# Substitutions in a minibinder against a cupin type-1 domain-containing protein

The target is a cupin type-1 domain-containing protein from leotiomyceta.

Target sequence: MVQVIPEQHILAPTPHVPNSKLPILVYENAIPNASQTTAEAIIQANKWLKGGQWKGYPVVHFHSNTHECYVVLSGNATYELGKSPIDPSEDRDGHKTGLKLQVKRGDVFVLPAGVSHATIEFDDEYEFIGFYPEASPHWDMNYAKENLDEIPDKVAACENVPIPLYDPVYGADGPLPRVWREKR

Starting binder: KRKYSRSFLEQMADQFLEHQRQTAEAKREAARNGGTVPEAPTLEQFMNARADAFDEESLEELLAILRSR

Folding the sequences together gives this model.
Amino acid sequence: MVQVIPEQHILAPTPHVPNSKLPILVYENAIPNASQTTAEAIIQANKWLKGGQWKGYPVVHFHSNTHECYVVLSGNATYELGKSPIDPSEDRDGHKTGLKLQVKRGDVFVLPAGVSHATIEFDDEYEFIGFYPEASPHWDMNYAKENLDEIPDKVAACENVPIPLYDPVYGADGPLPRVWREKR
Amino acid sequence: KRKYSRSFLEQMADQFLEHQRQTAEAKREAARNGGTVPEAPTLEQFMNARADAFDEESLEELLAILRSR
């Protein structure tokens, strides 16, 4: 079976969003014709457990205590990743912050702890399942508008989230553990 | 005209309530086994987080749905 090689995107921190030194991983169409049944069977066999199933979610947020993996079941969406509604769109050097990511049914993507996300455009049919490493605690909610003096603790929490032993799609021999260990 | 349909807002209200239930479950397990569980967002936090992305009519309808449940 040929593995999909994930795209990698590393997003620099902004004042209210930790982001991560670990790359966002995007596995284009890694579960062709994804359904709830097939997505759950594949991803949970790799010790990433279903936390929920959602439609478009236009509210910027991040988790500081766990990584997460999304599998797109239907429709299309555009995510805005790594930004806060109250941070500048450019860093001190004038570089654009964040990333826009378009996703469709069958795509799998992994968000490291600290990477904020929201759907800025989505179909009525857009739906995805979120999965979390088996050892993770229940996720926290951070809306990327918290008091700035709370952010260093969130950064530290993100940095302490363990790298999973298993790639969500491909298991122990998949790209996630190898790629992330090289970056940390 | 309201930006988000009632059915979309109902599912969002249901997600808020499910998060509360999941957090309560996690807290009961932590009480038996040790450990800490993050607090779920309060209604105020939940609504304030949506102030930038939701029009006033959608926020009013969402709040009405939550109060009816």

All structures and binding outcomes here come from prediction, and none has been measured.

## Helix 2 and the N-terminal loop

In round 1, the N48Y/D52Y variant's predicted binding falls far below that of the starting design, the initial reference. Originally, the binder's Asn48 makes a backbone hydrogen bond to target Lys145, while Asp52 forms a salt bridge with that lysine and rests against target Pro85. The variant has no reliable pose, so the lost charge and added bulk are only possible causes. The reference stands.

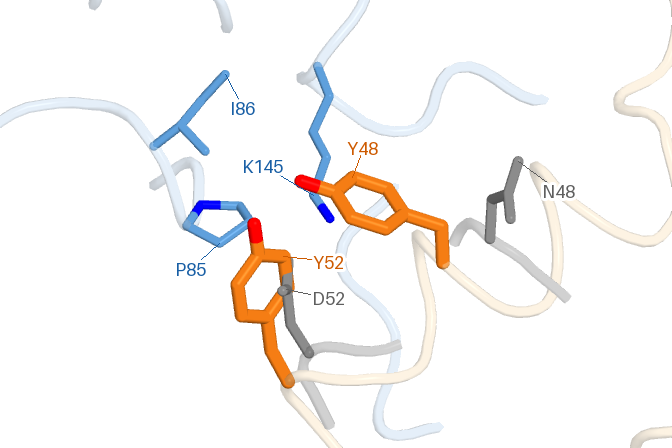
N48Y and D52Y near target Pro85, Ile86 and Lys145, with old side chains gray, new ones orange and target residues blue. Throughout, dashed lines are the polar contacts of just the one model drawn; only those that persist from model to model count as bonds in the text.

For round 2, the model estimates that R2K with N48D boosts binding. Binder Lys2 hydrogen-bonds to the backbone of target Ile120, whereas arginine had no stable contact. Asp48 keeps the backbone bond to target Lys145 and adds a salt bridge to its positive side chain. Either substitution could account for the gain, and both enter the reference.

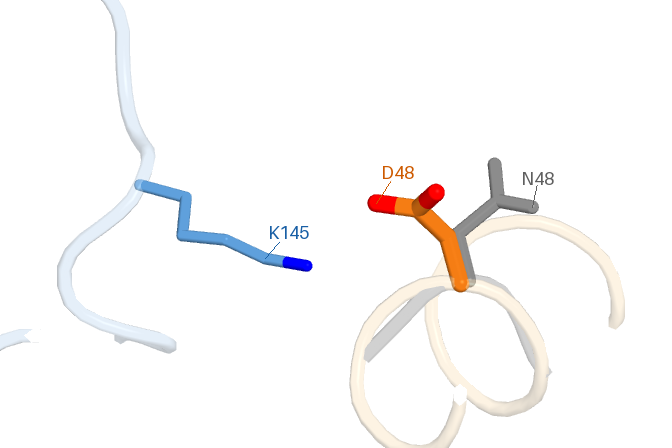
N48D beside target Lys145.

Checked in silico, R50A in round 3 looks like a major upgrade. Binder Arg50 hydrogen-bonded to target Tyr57 and lay against Val59, which alanine only grazes. Helix 1, however, gains contacts: Met12 with target Pro58, Gln15 with Tyr57 and His19 with Trp139, although Gln22 loses its hydrogen bond to His138. Removing the long side chain plausibly lets that helix settle against the target. Ala50 is carried forward.

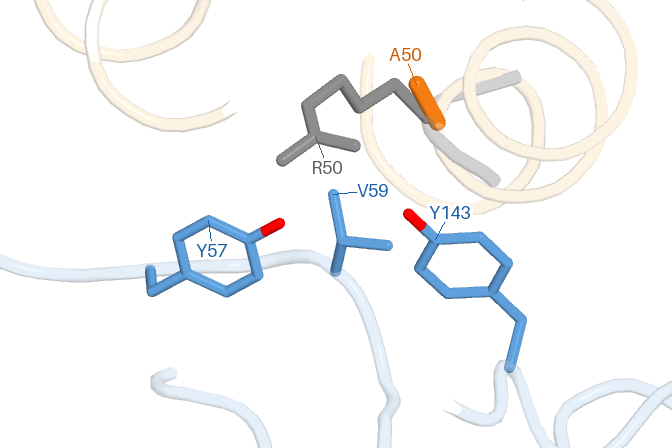
R50A with target Tyr57, Val59 and Tyr143.

According to the model, Q45N with A50V in round 4 likely has no effect on binding. Binder Asn45 lies against target Tyr143 as glutamine did, and Val50, like alanine, only brushes target Val59. A small branched residue appears to fit here, but the reference is unchanged.

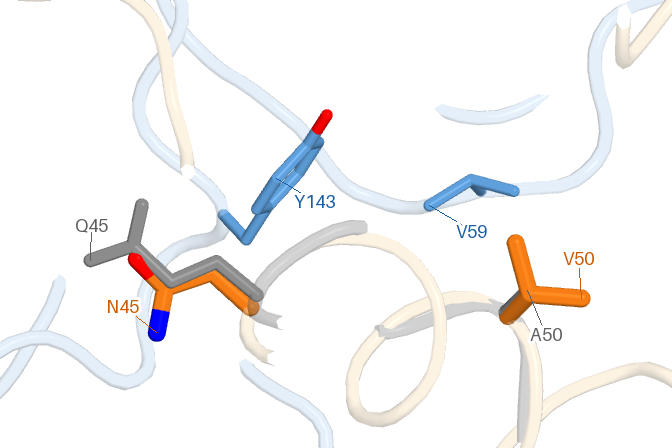
Q45N and A50V with target Val59 and Tyr143.

In round 5, the Y4D variant is predicted to underperform the reference. The binder's Tyr4 covers target Pro58 and Phe122, a nonpolar surface suited to an aromatic ring. The short, charged aspartate makes no lasting contact, and binder Lys2 loses its bond to target Ile120. A new contact between binder Ala53 and target Val59 apparently cannot compensate. Tyr4 stays.

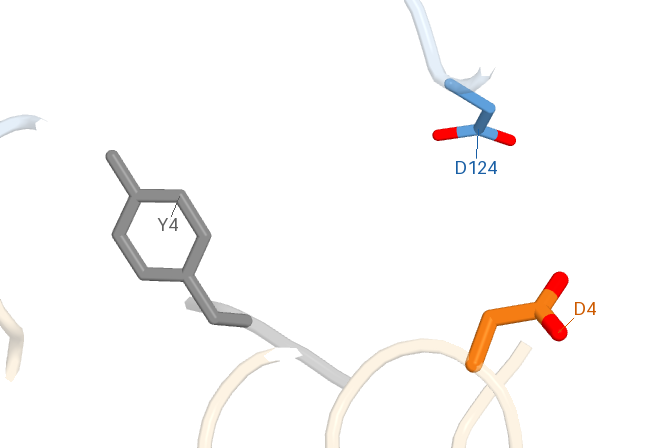
Y4D near target Asp124, with the old binder superimposed on the new pose.

For round 6, the model estimates that D48Q with A50W sharply diminishes binding. Binder Gln48 loses both the backbone bond and the salt bridge to target Lys145. Trp50 spreads over target Tyr57, Pro58 and Val59, but helix 1 gives up its Met12 contact with Pro58, Gln15 with Tyr57 and His19 with Met141. The large ring may hold that helix away, although the two substitutions cannot be separated. Neither is kept.

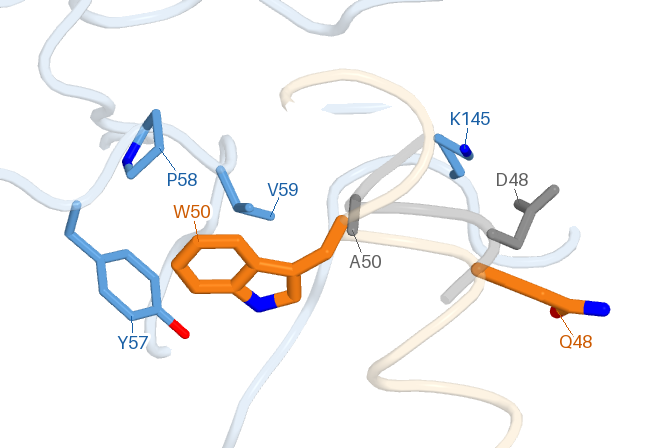
A50W and D48Q with target Tyr57, Pro58, Val59 and Lys145.

## Contacts with target His138, Lys145 and Val59

In silico, Q22N with D48R in round 7 comes out even. The shorter binder Asn22 largely withdraws from target His138, while neighboring Thr23 gains a hydrogen bond to it. Arg48 forfeits the salt bridge to target Lys145 but preserves the backbone bond. The reference stands.

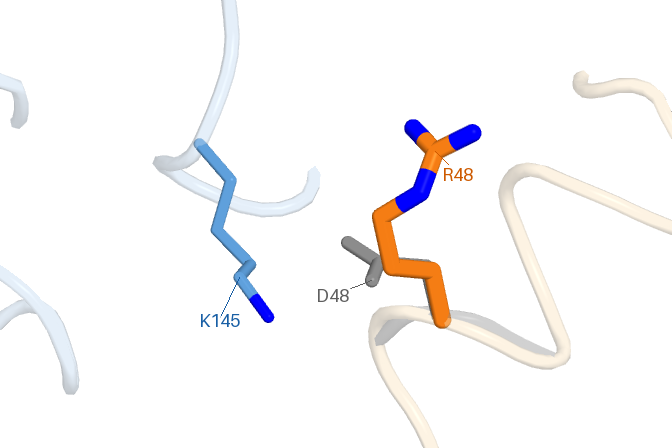
D48R beside target Lys145.

The model indicates that D48G in round 8 likely leaves binding unchanged. Binder Gly48 cannot form the salt bridge, yet still makes the backbone bond to target Lys145. This single substitution suggests that the charge is dispensable in the current reference, which retains Asp48.

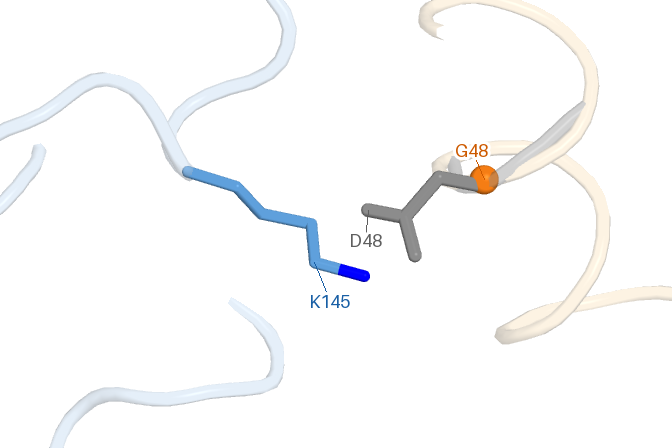
D48G beside target Lys145.

In round 9, the K2R/A50L variant's computed binding is weaker than the reference's. Binder Arg2 loses the bond to target Ile120. Leu50 makes fuller contact with target Val59 than alanine does, but helix 1 loses packing against target Pro58, Met141 and His138, despite a new Thr23 hydrogen bond to His138. Bulk at position 50 again seems to cost contacts elsewhere, though K2R may contribute. Both are dropped.

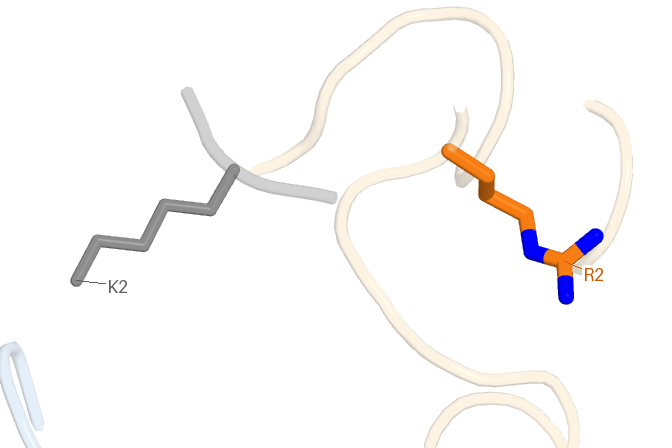
K2R, with the old binder superimposed on the new pose and no target residue near enough to be drawn.

## The connecting loop and helix 1

For round 10, the model estimates that P38F does not change binding. Binder Phe38 sits against target Asp140 as proline did, and binder His19 gains a hydrogen bond to the backbone of target Trp139. An aromatic ring probably has little to offer an acidic neighbor. Pro38 stays.

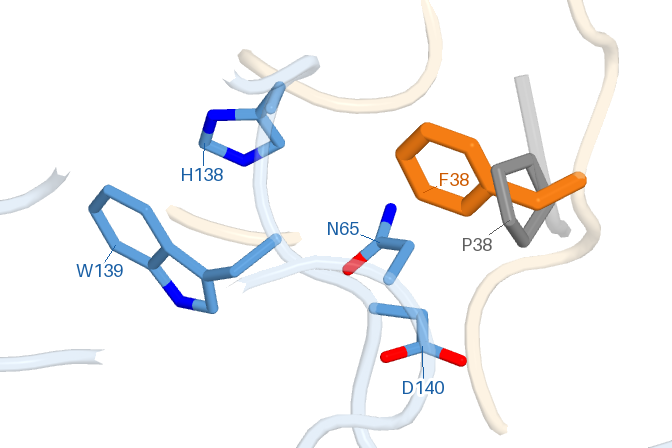
P38F with target Asn65, His138, Trp139 and Asp140.

Evaluated in silico, M12Q with P41R in round 11 appears neutral. Binder Gln12 stays against target Tyr57 but trades methionine's Pro58 contact for a hydrogen bond to the Gly56 backbone. Arg41 keeps proline's packing on target Met141 and Tyr143, adding hydrogen bonds to Asn142 and the Met141 backbone and salt bridges to Glu146 and Glu150. Repulsion from nearby target Lys154, or the cost of immobilizing a flexible side chain, may offset these additions. Neither substitution is adopted.

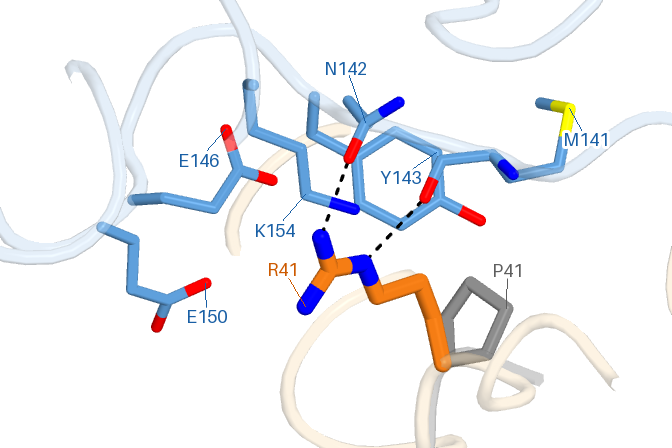
P41R with target Met141, Asn142, Tyr143, Glu146, Glu150 and Lys154.

According to the model, A26V in round 12 likely has no effect on binding. Alanine and valine at this binder position both lie against target His138, and the extra methyl groups reach no new partner. Ala26 remains.

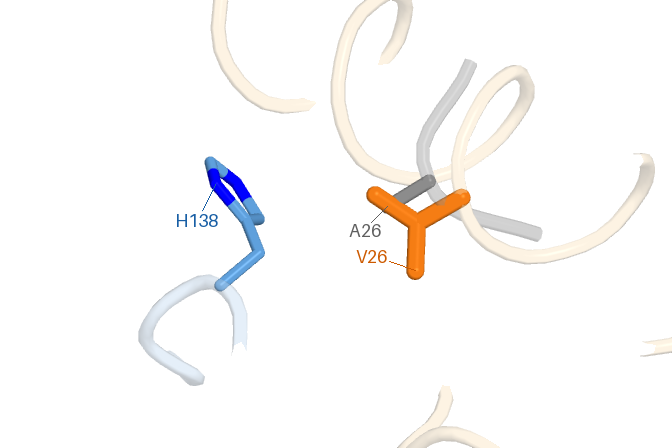
A26V beside target His138.

In round 13, the A26L/D48E variant's predicted binding parallels the reference's. Binder Leu26 likewise contacts only target His138. Glu48 retains the negative charge and the backbone bond to target Lys145 but loses the salt bridge, consistent with that bridge mattering little. The reference stands.

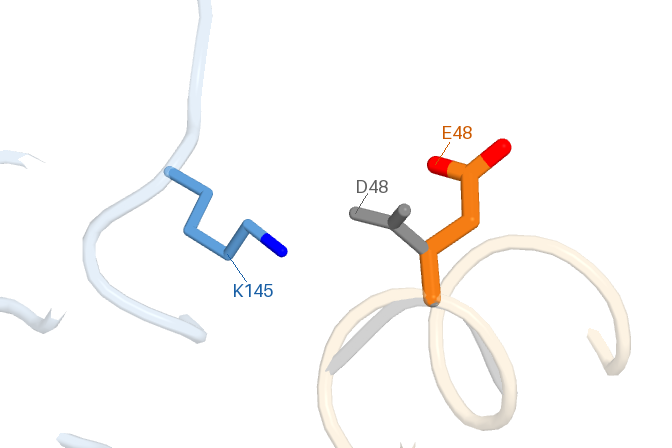
D48E beside target Lys145.

## Contacts with target Phe122, Asp140 and Tyr143

For round 14, the model estimates that Y4W with P38R leaves binding about the same. Binder Trp4 preserves tyrosine's aromatic packing on target Pro58 and Phe122, although Lys2 loses its bond to Ile120. Arg38 adds a salt bridge to target Asp140 and a hydrogen bond to Ser64, but approaches the positive Lys154. Gains and losses may cancel, and neither substitution is retained.

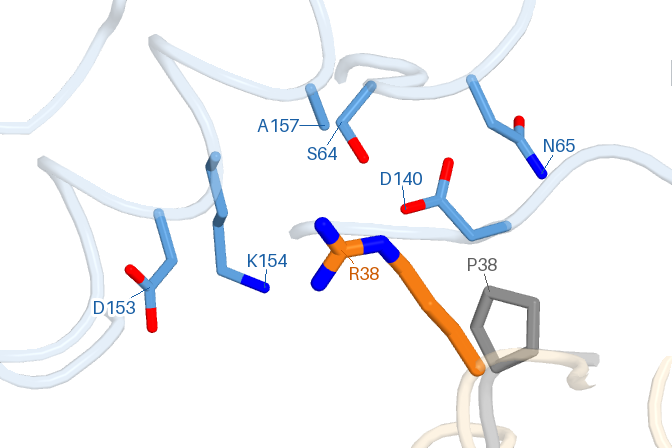
P38R with target Ser64, Asn65, Asp140, Asp153, Lys154 and Ala157.

Checked in silico, F46Y in round 15 makes no appreciable difference. Either ring at this binder position lies against target Tyr143, and the added hydroxyl finds no hydrogen-bond partner on the target. Phe46 stays.

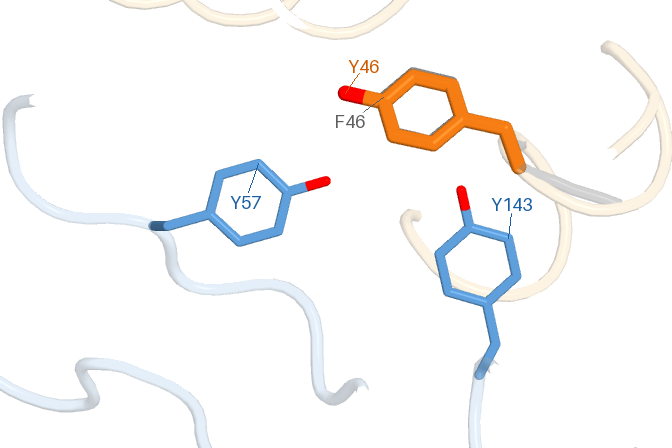
F46Y with target Tyr57 and Tyr143.

## What the predictions favor

The best design is the round 3 variant, carrying R2K, N48D and R50A. It has a confidently modelled interface and far better predicted binding than the starting design.

Final binder: KKKYSRSFLEQMADQFLEHQRQTAEAKREAARNGGTVPEAPTLEQFMDAAADAFDEESLEELLAILRSR

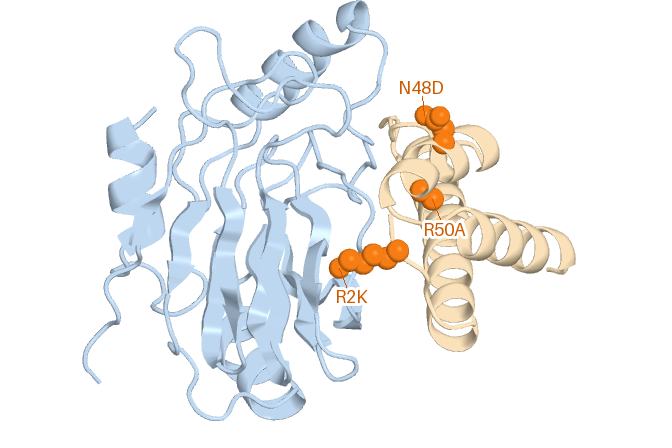
The final complex, with the target pale blue, the binder pale orange and side chains that differ from the start as orange spheres.

The predictions favor close packing on two target regions. Around target Trp54 to Pro58 and Phe122, the binder supplies Tyr4, Phe8, Met12, Gln15, Ala53 and Phe54. Along target His138 to Tyr143, it supplies His19, Gln22, Ala26, Pro38, Pro41, Gln45, Phe46 and Ala49. Several of these positions are never varied, so their preferences remain unknown.

The clearest preference is for a small side chain at binder position 50, alanine or possibly valine, which seems to leave room for helix 1. Position 4 favors an aromatic ring, while position 26 accepts alanine, valine or leucine. Position 48 tolerates varied side chains as long as its backbone bond to target Lys145 persists. Lys2 and Asp52 supply polar contacts whose individual contributions are unresolved.

The predictions argue against arginine at position 50, and probably leucine or tryptophan there, as well as aspartate at position 4 and paired tyrosines at 48 and 52. Variants that add salt bridges from the connecting loop show no predicted gain.